Mutating a nanobody against a phage tail protein

The target is a phage tail protein from Rodentibacter pneumotropicus, possibly a single domain of it: MIQTYFIEFNDIFGTNSGLGGYGQKQLTWATSFIGKPIVFGSITTSLEDYHDAGVNILTKSTNTTLYWYNYEHGHPNQGLSRLQFLAIGRWK

The starting nanobody, numbered sequentially along its chain, is: EVQLVESGGGLVQTGDSLRLSCAASGSTSGIDVSAWFRQAPGKQRELVARVDSGGITDYADFAKVRFTISRDTAKQTVYLQMSSLRPEDTAVYYCAVAQNFNLYWGQGTQVTVSS

Here is the predicted structure of the unmutated complex.
């Protein structure tokens, strides 16, 4: 049986290095998949003039846990990022 | 909506410690990230530290050794413990939270570190 999960994460950024305060992040799916699910991720930022942002879903992700890294390259001081993830995989 | 009130700022001397508090009230569910920022005179506001709903913390380089962010979920309060304070830490410190694609700010609390 194929299942889908949707999760949203709202992040705060405040450096222009893309590295300031951005550690590896993680979340757990509500139910374990049998194997590693296919995951789609998107990032939306609060700053309309900045378009150098991204999300990297890490290969260490498992059937239970999503690991990712998001960045805001060139961002000068502060803002808001919305990460949206859709996971598709077998449940049973 | 969520409301944030900072406290604990003041005038201190080089080498002192200070703990800032950020009390959250109102609609506090769904807060993904809480953070401290600071803004020194003539400078841009900069991130000091952040903590997410899972307890993962991250720090600006200047804060990694001397500052600690923590959260008391029962009190809906986020703390910034600052130690070994220096004159360059002088700034208005702001609490911020991310909730439902909105960024909410407190009023700020002044920290002044004299030599």
């Amino acid at each position: 049986m194929i299942q889908t999960y949707f999760i949203e994460f709202n992040d705060i950024f405040g450096t222009n290095s893309g590295l300031g305060g951005y550690g590896q992040k993680q979340l757990t799916w509500a139910t374990s998949f049998i194997g590693k699910p296919i995951v789609f991720g998107s990032i939306t930022t609060s700053l309309e003039d900045y378009h150098d942002a991204g999300v990297n879903i890490l290969t260490k992700s498992t059937n239970t846990t999503l690991y990712w890294y998001n960045y805001e390259h060139g961002h000068p001081n502060q803002g808001l990022s919305r990460l949206q993830f859709l996971a598709i995989g077998r449940w049973k | 909506e969520v409301q944030l009130v900072e406290s604990g700022g003041g005038l201190v001397q080089t080498g002192d410690s200070l703990r800032l508090s950020c009390a959250a009230s109102g609609s506090t569910s769904g807060i993904d990230v809480s953070a401290w920022f600071r803004q020194a005179p003539g400078k841009q506001r900069e991130l000091v530290a952040r903590v997410d709903s899972g307890g993962i913390t991250d720090y600006a380089d200047f804060a990694k050794v001397r500052f600690t962010i923590s959260r008391d979920t029962a009190k809906q309060t986020v703390y910034l413990q600052m130690s070994s304070l220096r004159p360059e830490d002088t700034a208005v410190y702001y609490c911020a939270v991310a909730q439902n694609f909105n960024l909410y700010w407190g009023q700020g609390t002044q920290v002044t570190v004299s030599s």

Every structure and outcome here is a computed prediction, and none comes from a laboratory measurement.

We begin with Asp32→Thr + Val33→Tyr in the nanobody's CDR1. Asp32 touches target Phe9 and hydrogen-bonds to Asn10, while Val33 rests against target Phe9, Asp11 and Ile12. The variant is predicted to bind far worse, with no reliable placement on the target. Threonine may miss the hydrogen bonds, or tyrosine may be too large.

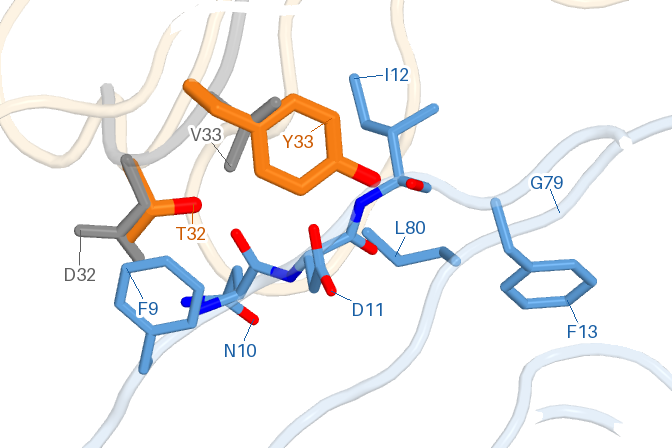
Asp32→Thr + Val33→Tyr overlaid on the earlier pose near target Phe9 to Ile12, with old side chains gray, new ones orange and target residues blue. Dashes in these pictures mark polar contacts in a single prediction; the description keeps to bonds found in a majority of the models.

Next comes Ser34→Thr + Ile56→Asn. Ser34, in CDR1, has no lasting target contact, and Ile56, in CDR2, grazes target Gln24. The modelled interface improves, and this becomes the parent sequence, the one later trials build on. Thr34 stays out of contact, while Asn56 brushes target Gln24, Lys25 and Gln26. An amide may suit these polar neighbours, though such light contacts explain little.

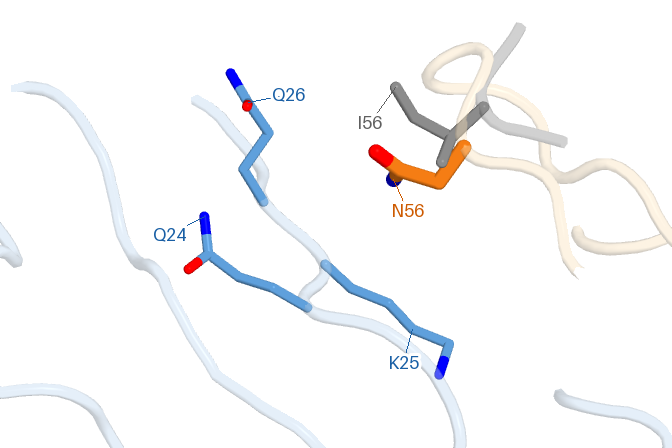
Ile56→Asn beside target Gln24, Lys25 and Gln26.

Now take Arg50→Asn + Val97→Glu. CDR2's Arg50 forms a salt bridge with target Asp11 and touches Tyr22, close to the like-charged Lys25. CDR3's Val97 just reaches target Ile12. The pair is predicted to be severely damaging, leaving no dependable pose. Losing the salt bridge, or putting a charge near a hydrophobic residue, could account for that.

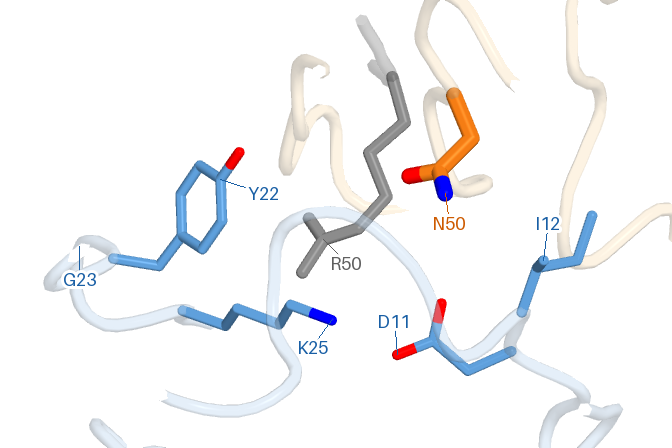
Arg50→Asn near target Asp11, Tyr22 and Lys25.

Ser53→Trp enlarges a CDR2 residue that only skims target Phe9. The result is a poorer predicted binder. Tryptophan lies against target Ile7, Phe9 and Leu27, and binder Asn56 gains target Lys25, but binder Val33 and Asp52 lose Phe9. The ring may fit awkwardly from this position; the contacts alone do not settle it.

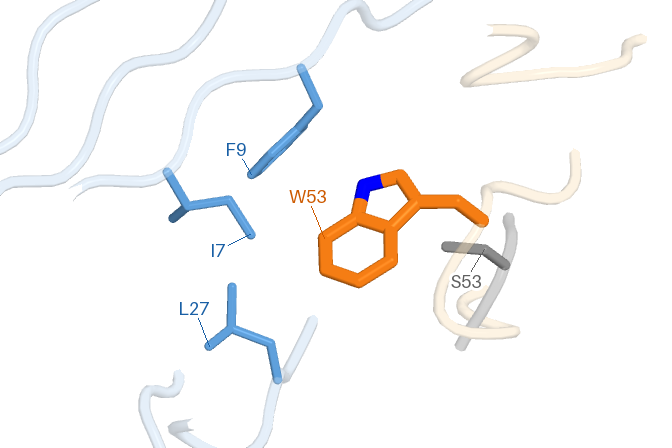
Ser53→Trp with target Ile7, Phe9 and Leu27.

In Asn56→Trp + Ala96→Phe, both original residues make only glancing contact, Asn56 with target Gln24 to Gln26 and CDR3's Ala96 with target Ile12. Predicted binding is much worse, and the complex is unresolved. Little contact evidently need not mean room for a ring.

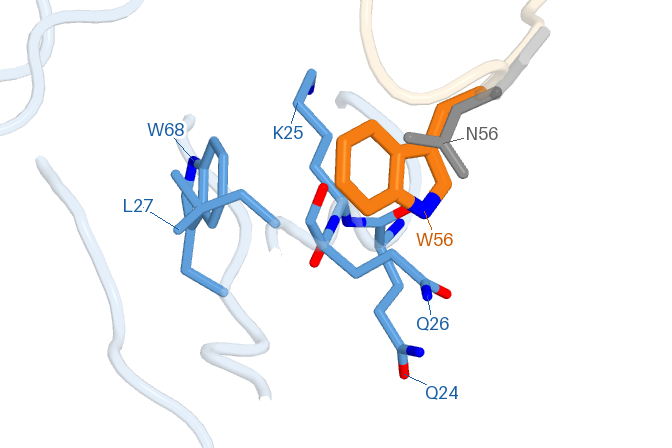
Asn56→Trp overlaid on the parent's pose near target Gln24 to Leu27 and Trp68.

Asn100→Gly + Leu103→Pro alters CDR3, where Asn100 brushes target Asn10 and Arg82, and Leu103 leans on target Ile12. This variant is predicted to bind worse and has no trustworthy pose. Glycine loosens a backbone and proline constrains it, so the loop's shape may change.

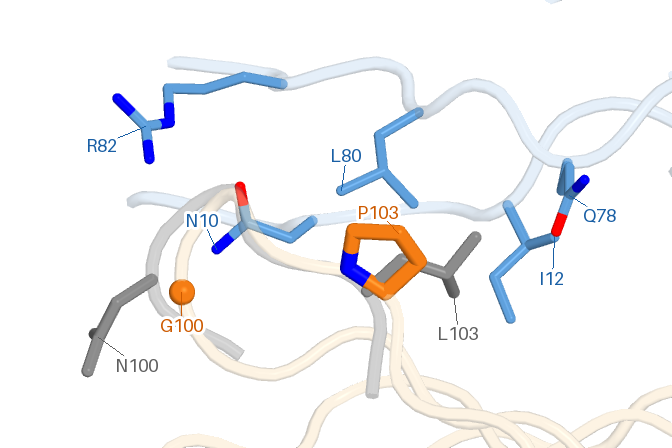
Asn100→Gly + Leu103→Pro near target Asn10, Ile12, Leu80 and Arg82.

Staying in CDR3, we try Ala98→Phe + Phe101→Leu. Ala98 sits against target Asn10 and Ile12. Phe101 hydrogen-bonds through its backbone to target Asn10 and covers Thr44, Thr45 and Leu80 to Arg82. The modelled interface deteriorates sharply, and no clear pose emerges. Position 98 may be overfilled, position 101 underfilled, or both.

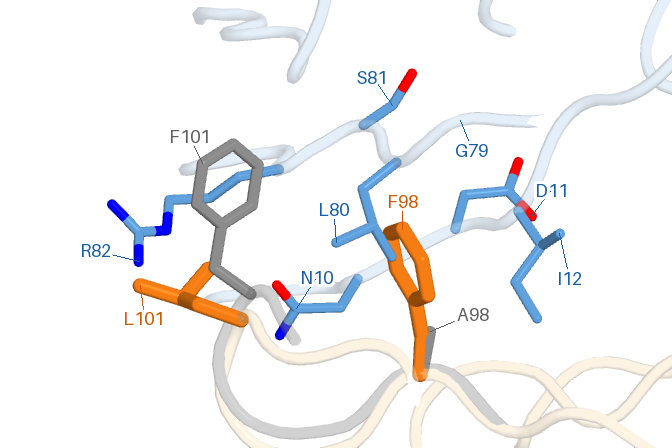
Ala98→Phe + Phe101→Leu overlaid on the parent's pose near target Asn10, Ile12 and Leu80 to Arg82.

Asp32→Phe + Phe101→Met replaces two residues that hydrogen-bond to target Asn10. It is a far poorer predicted binder, with its placement uncertain. Phenylalanine has no polar side-chain atoms to stand in for aspartate's, and methionine lacks a ring's flat face; either could matter.

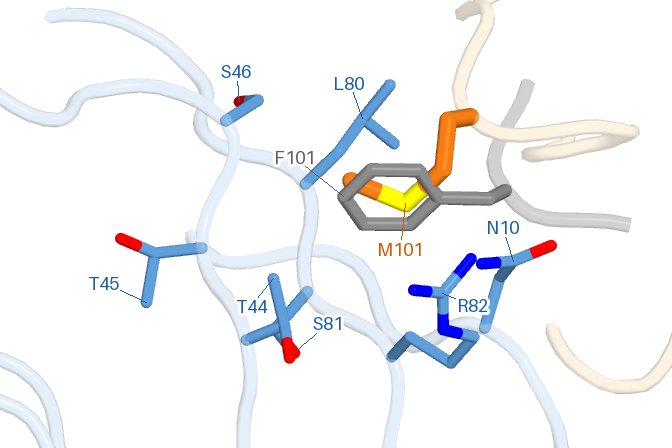
Phe101→Met near target Asn10, Thr44 and Leu80 to Arg82.

With Asn100→Gln + Asn102→Ile we reach CDR3's fringe, where Asn100 grazes target Asn10 and Arg82, and Asn102 grazes target Leu80. The mutations are predicted to be damaging. Gln100 retains only the touch on Asn10, and Ile102 still just reaches Leu80. So small a shift in contacts offers no clear explanation.

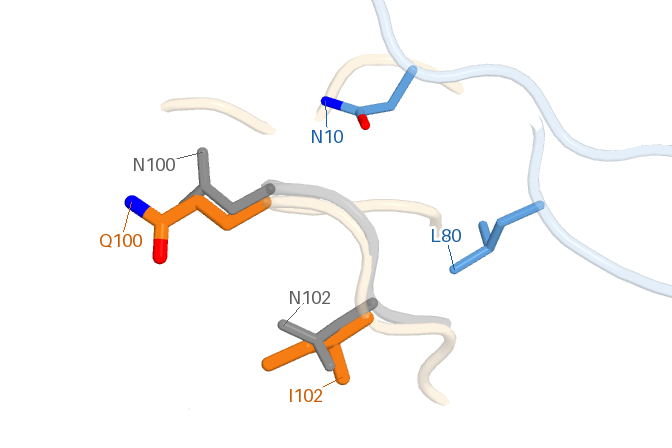
Asn100→Gln + Asn102→Ile with target Asn10 and Leu80.

Ala98→Tyr + Phe101→Asp returns to the alanine against target Asn10 and Ile12 and the ring over target Leu80 to Arg82. Modelled binding falls steeply, with no credible pose. Although aspartate might pair with Arg82, it gives up a broad packing surface, and tyrosine probably crowds position 98.

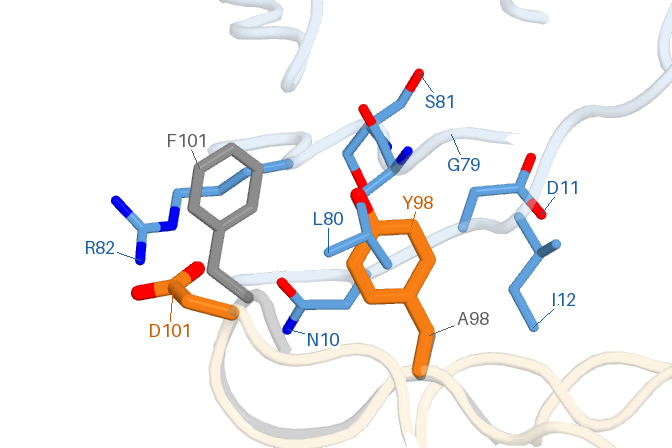
Ala98→Tyr + Phe101→Asp overlaid on the parent's pose near target Asn10, Ile12 and Arg82.

Consider Val33→Ala + Asp52→Phe. Both Val33 and CDR2's Asp52 touch target Phe9, and the valine also meets Asp11 and Ile12. The variant is predicted to bind worse and cannot be placed reliably. Alanine may leave a gap that a ring at 52 does not fill.

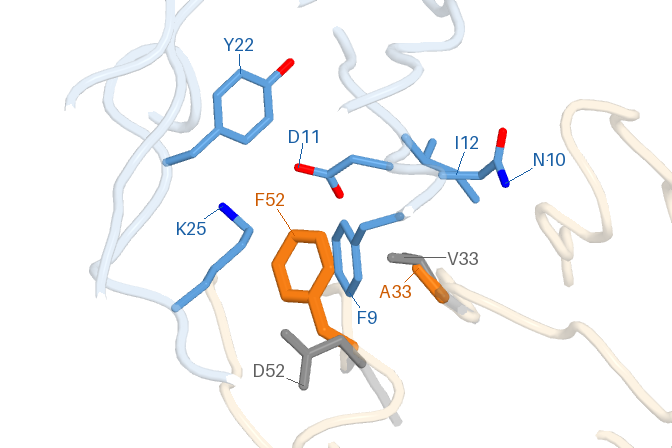
Val33→Ala + Asp52→Phe overlaid on the parent's pose near target Phe9 to Ile12.

Ala98→Phe + Leu103→Ile changes two residues resting on target Ile12. The prediction is much worse, again without a settled pose. Every trial with a ring at 98 has gone this way, which suggests a tight space, though each carries another mutation.

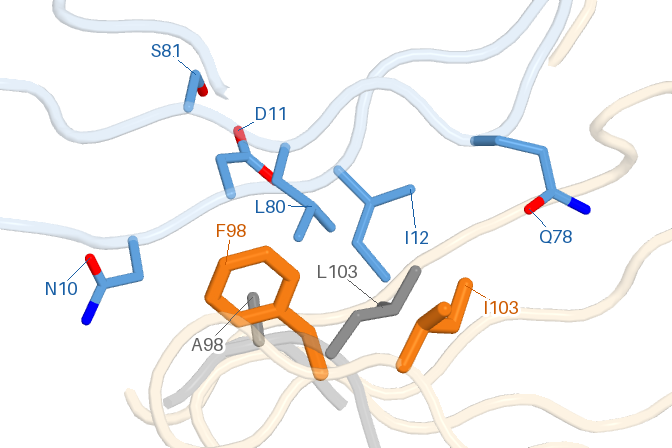
Ala98→Phe + Leu103→Ile near target Asn10, Ile12 and Leu80.

Val97→Phe + Leu103→Phe also concerns target Ile12, which Val97 skims and Leu103 contacts fully. This pair is predicted to be strongly damaging, and no convincing complex forms. Hydrophobicity is preserved, so size or shape is the likelier problem.

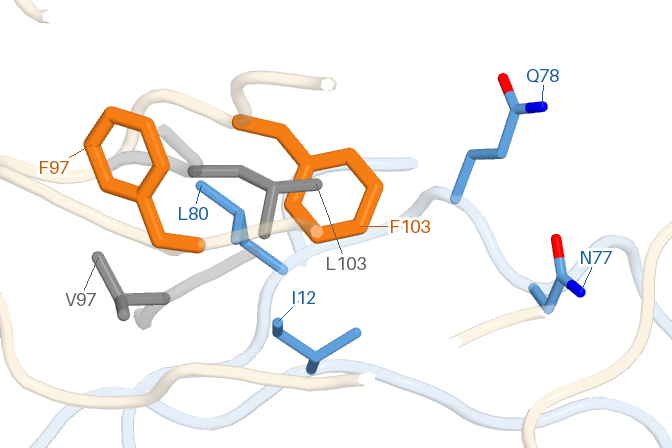
Val97→Phe + Leu103→Phe near target Ile12, Gln78 and Leu80.

Val33→Gly removes the side chain lying against target Phe9, Asp11 and Ile12. The modelled interface deteriorates. Glycine only grazes target Asn10 and Ile12. Binder Asp52 leaves Phe9 and nears the like-charged Asp11, and binder Phe101 loses its hydrogen bond to Asn10. Binder Asn56 gains contacts with target Lys25 and Gln26, apparently too little to compensate. Valine seems to help seat the surrounding loops.

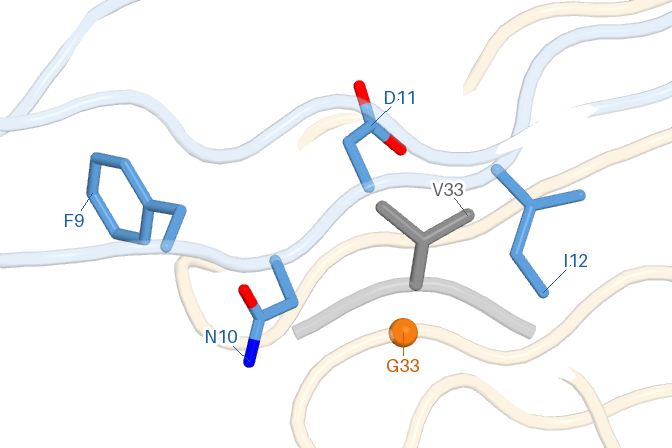
Val33→Gly beside target Phe9 to Ile12.

In Asp58→Gly + Leu103→Pro, CDR2's Asp58 starts out hydrogen-bonded to the backbone of target Gly23, with Leu103 on target Ile12. We get a poorer predicted binder. Gly58 merely brushes target Tyr22, Pro103 meets target Leu80 instead, and binder Val33 loses Ile12 too. The missing hydrogen bond and the reduced cover on Ile12 are both plausible causes.

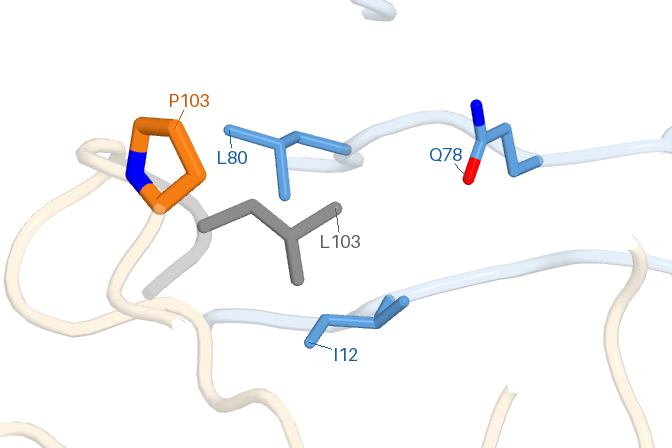
Leu103→Pro with target Ile12, Gln78 and Leu80.

Ser53→Lys + Gly54→Phe changes neighbours in CDR2. Ser53 skims target Phe9, and Gly54 has no consistent contact. The pair is predicted to be advantageous and joins the parent sequence. Lys53 grazes target Glu8 and Phe9, while Phe54 nestles against target Ile7, Phe9, Leu27 and Trp68. Binder Asn56 now touches target Lys25 and hydrogen-bonds to the backbone of Gln26. Binder Phe101 loses target Thr45, and binder Val33 and Asp52 lose Phe9, as they did with Trp53. Position 54 may offer a ring a better approach to this hydrophobic patch, but neither mutation is tested alone.

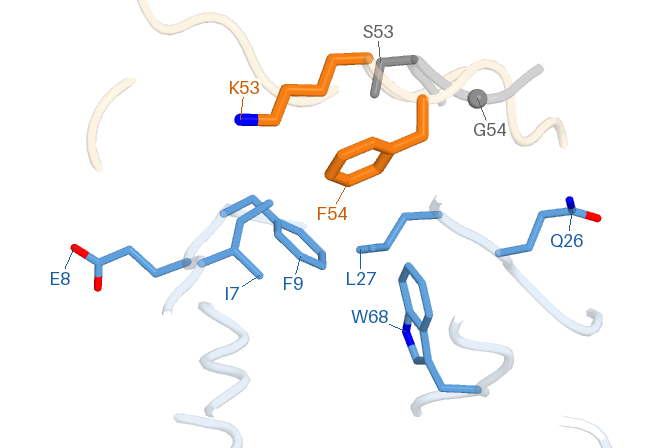
Ser53→Lys + Gly54→Phe with target Ile7, Glu8, Phe9, Leu27 and Trp68.

Then comes Asp32→Glu + Leu103→Lys. Asp32 touches target Phe9 and Asn10, hydrogen-bonding to the latter, and Leu103 now spans target Ile12 and Leu80. The variant is predicted to bind worse. Glu32 keeps the hydrogen bonds but packs only against Phe9, while Lys103 turns to target Gln78 and hydrogen-bonds to its backbone. That bond may be a poor trade for the lost hydrophobic contact.

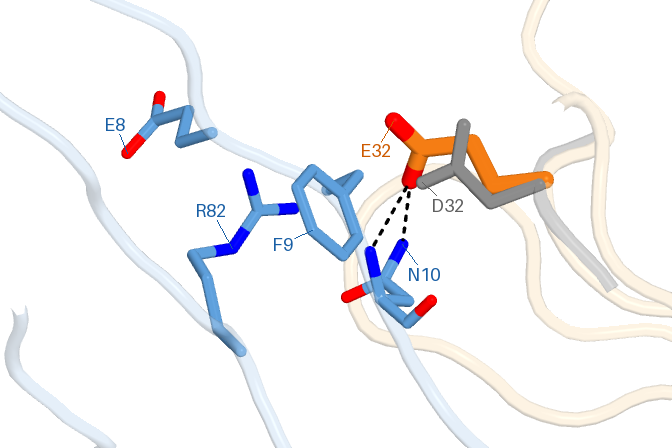
Asp32→Glu near target Phe9, Asn10 and Arg82.

Arg50→Lys acts on the residue that pairs with target Asp11, hydrogen-bonds to the backbone of Ile12 and touches Tyr22. The modelled interface improves, and the mutation is kept. Lysine preserves both polar interactions, remains near target Lys25 and gives up Tyr22. Binder Phe101 gains packing with target Asn10 and loses Leu80. The slimmer cation may fit more easily, though the contacts do not show why.

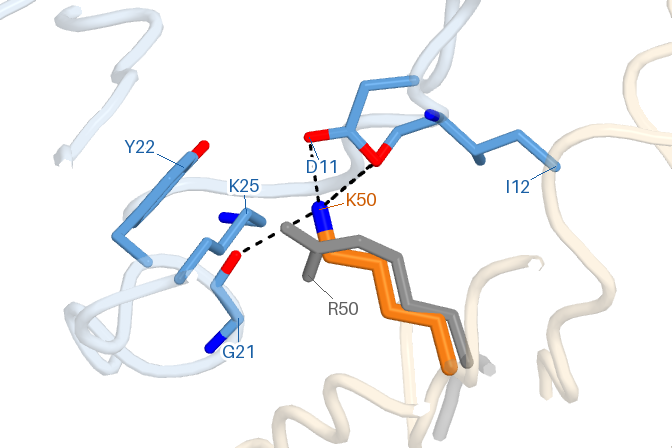
Arg50→Lys with target Asp11, Ile12, Tyr22 and Lys25.

The best design overall carries Ser34→Thr + Arg50→Lys + Ser53→Lys + Gly54→Phe + Ile56→Asn. It is a far better predicted binder than the start, with moderate confidence in its modelled interface.

Its sequence is: EVQLVESGGGLVQTGDSLRLSCAASGSTSGIDVTAWFRQAPGKQRELVAKVDKFGNTDYADFAKVRFTISRDTAKQTVYLQMSSLRPEDTAVYYCAVAQNFNLYWGQGTQVTVSS

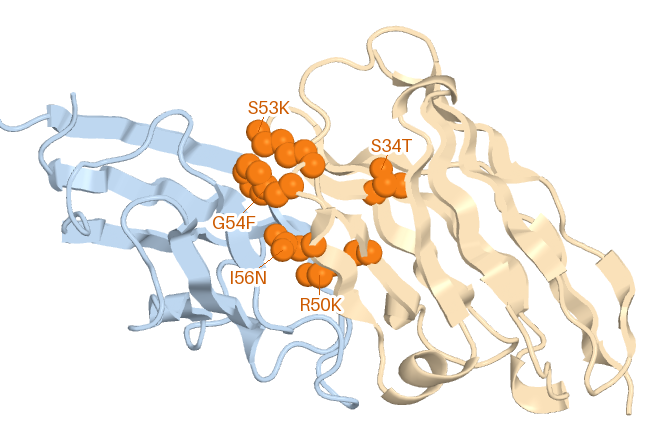
The final complex, with the target pale blue, the binder pale orange and side chains that differ from the start as orange spheres.

So what does this target want? The predictions favor a binder built around target Phe9 to Ile12. Target Asn10 takes hydrogen bonds from binder Asp32 and the backbone of Phe101, whose ring lies by target Ser81 and Arg82. Target Asp11 calls for a positive charge at binder position 50, with lysine preferred to arginine. Target Ile12 suits compact hydrophobic residues, namely binder Val33, Ala35, Ala98 and Leu103, together with the existing framework Phe37.

Further out, the predictions favor an aromatic at binder position 54 for target Ile7, Phe9, Leu27 and Trp68, here accompanied by Lys53. They also favor Asn56 by target Gln26, and Asp58, which in the final model hydrogen-bonds to target Gly23 and forms a salt bridge with Lys25.

They disfavor tryptophan at binder position 53 and glycine at 33. More tentatively, since the evidence comes from paired mutations, they argue against rings at 96 to 98, replacing Asp32, Phe101 or Leu103, and removing the charge at 50 or 58.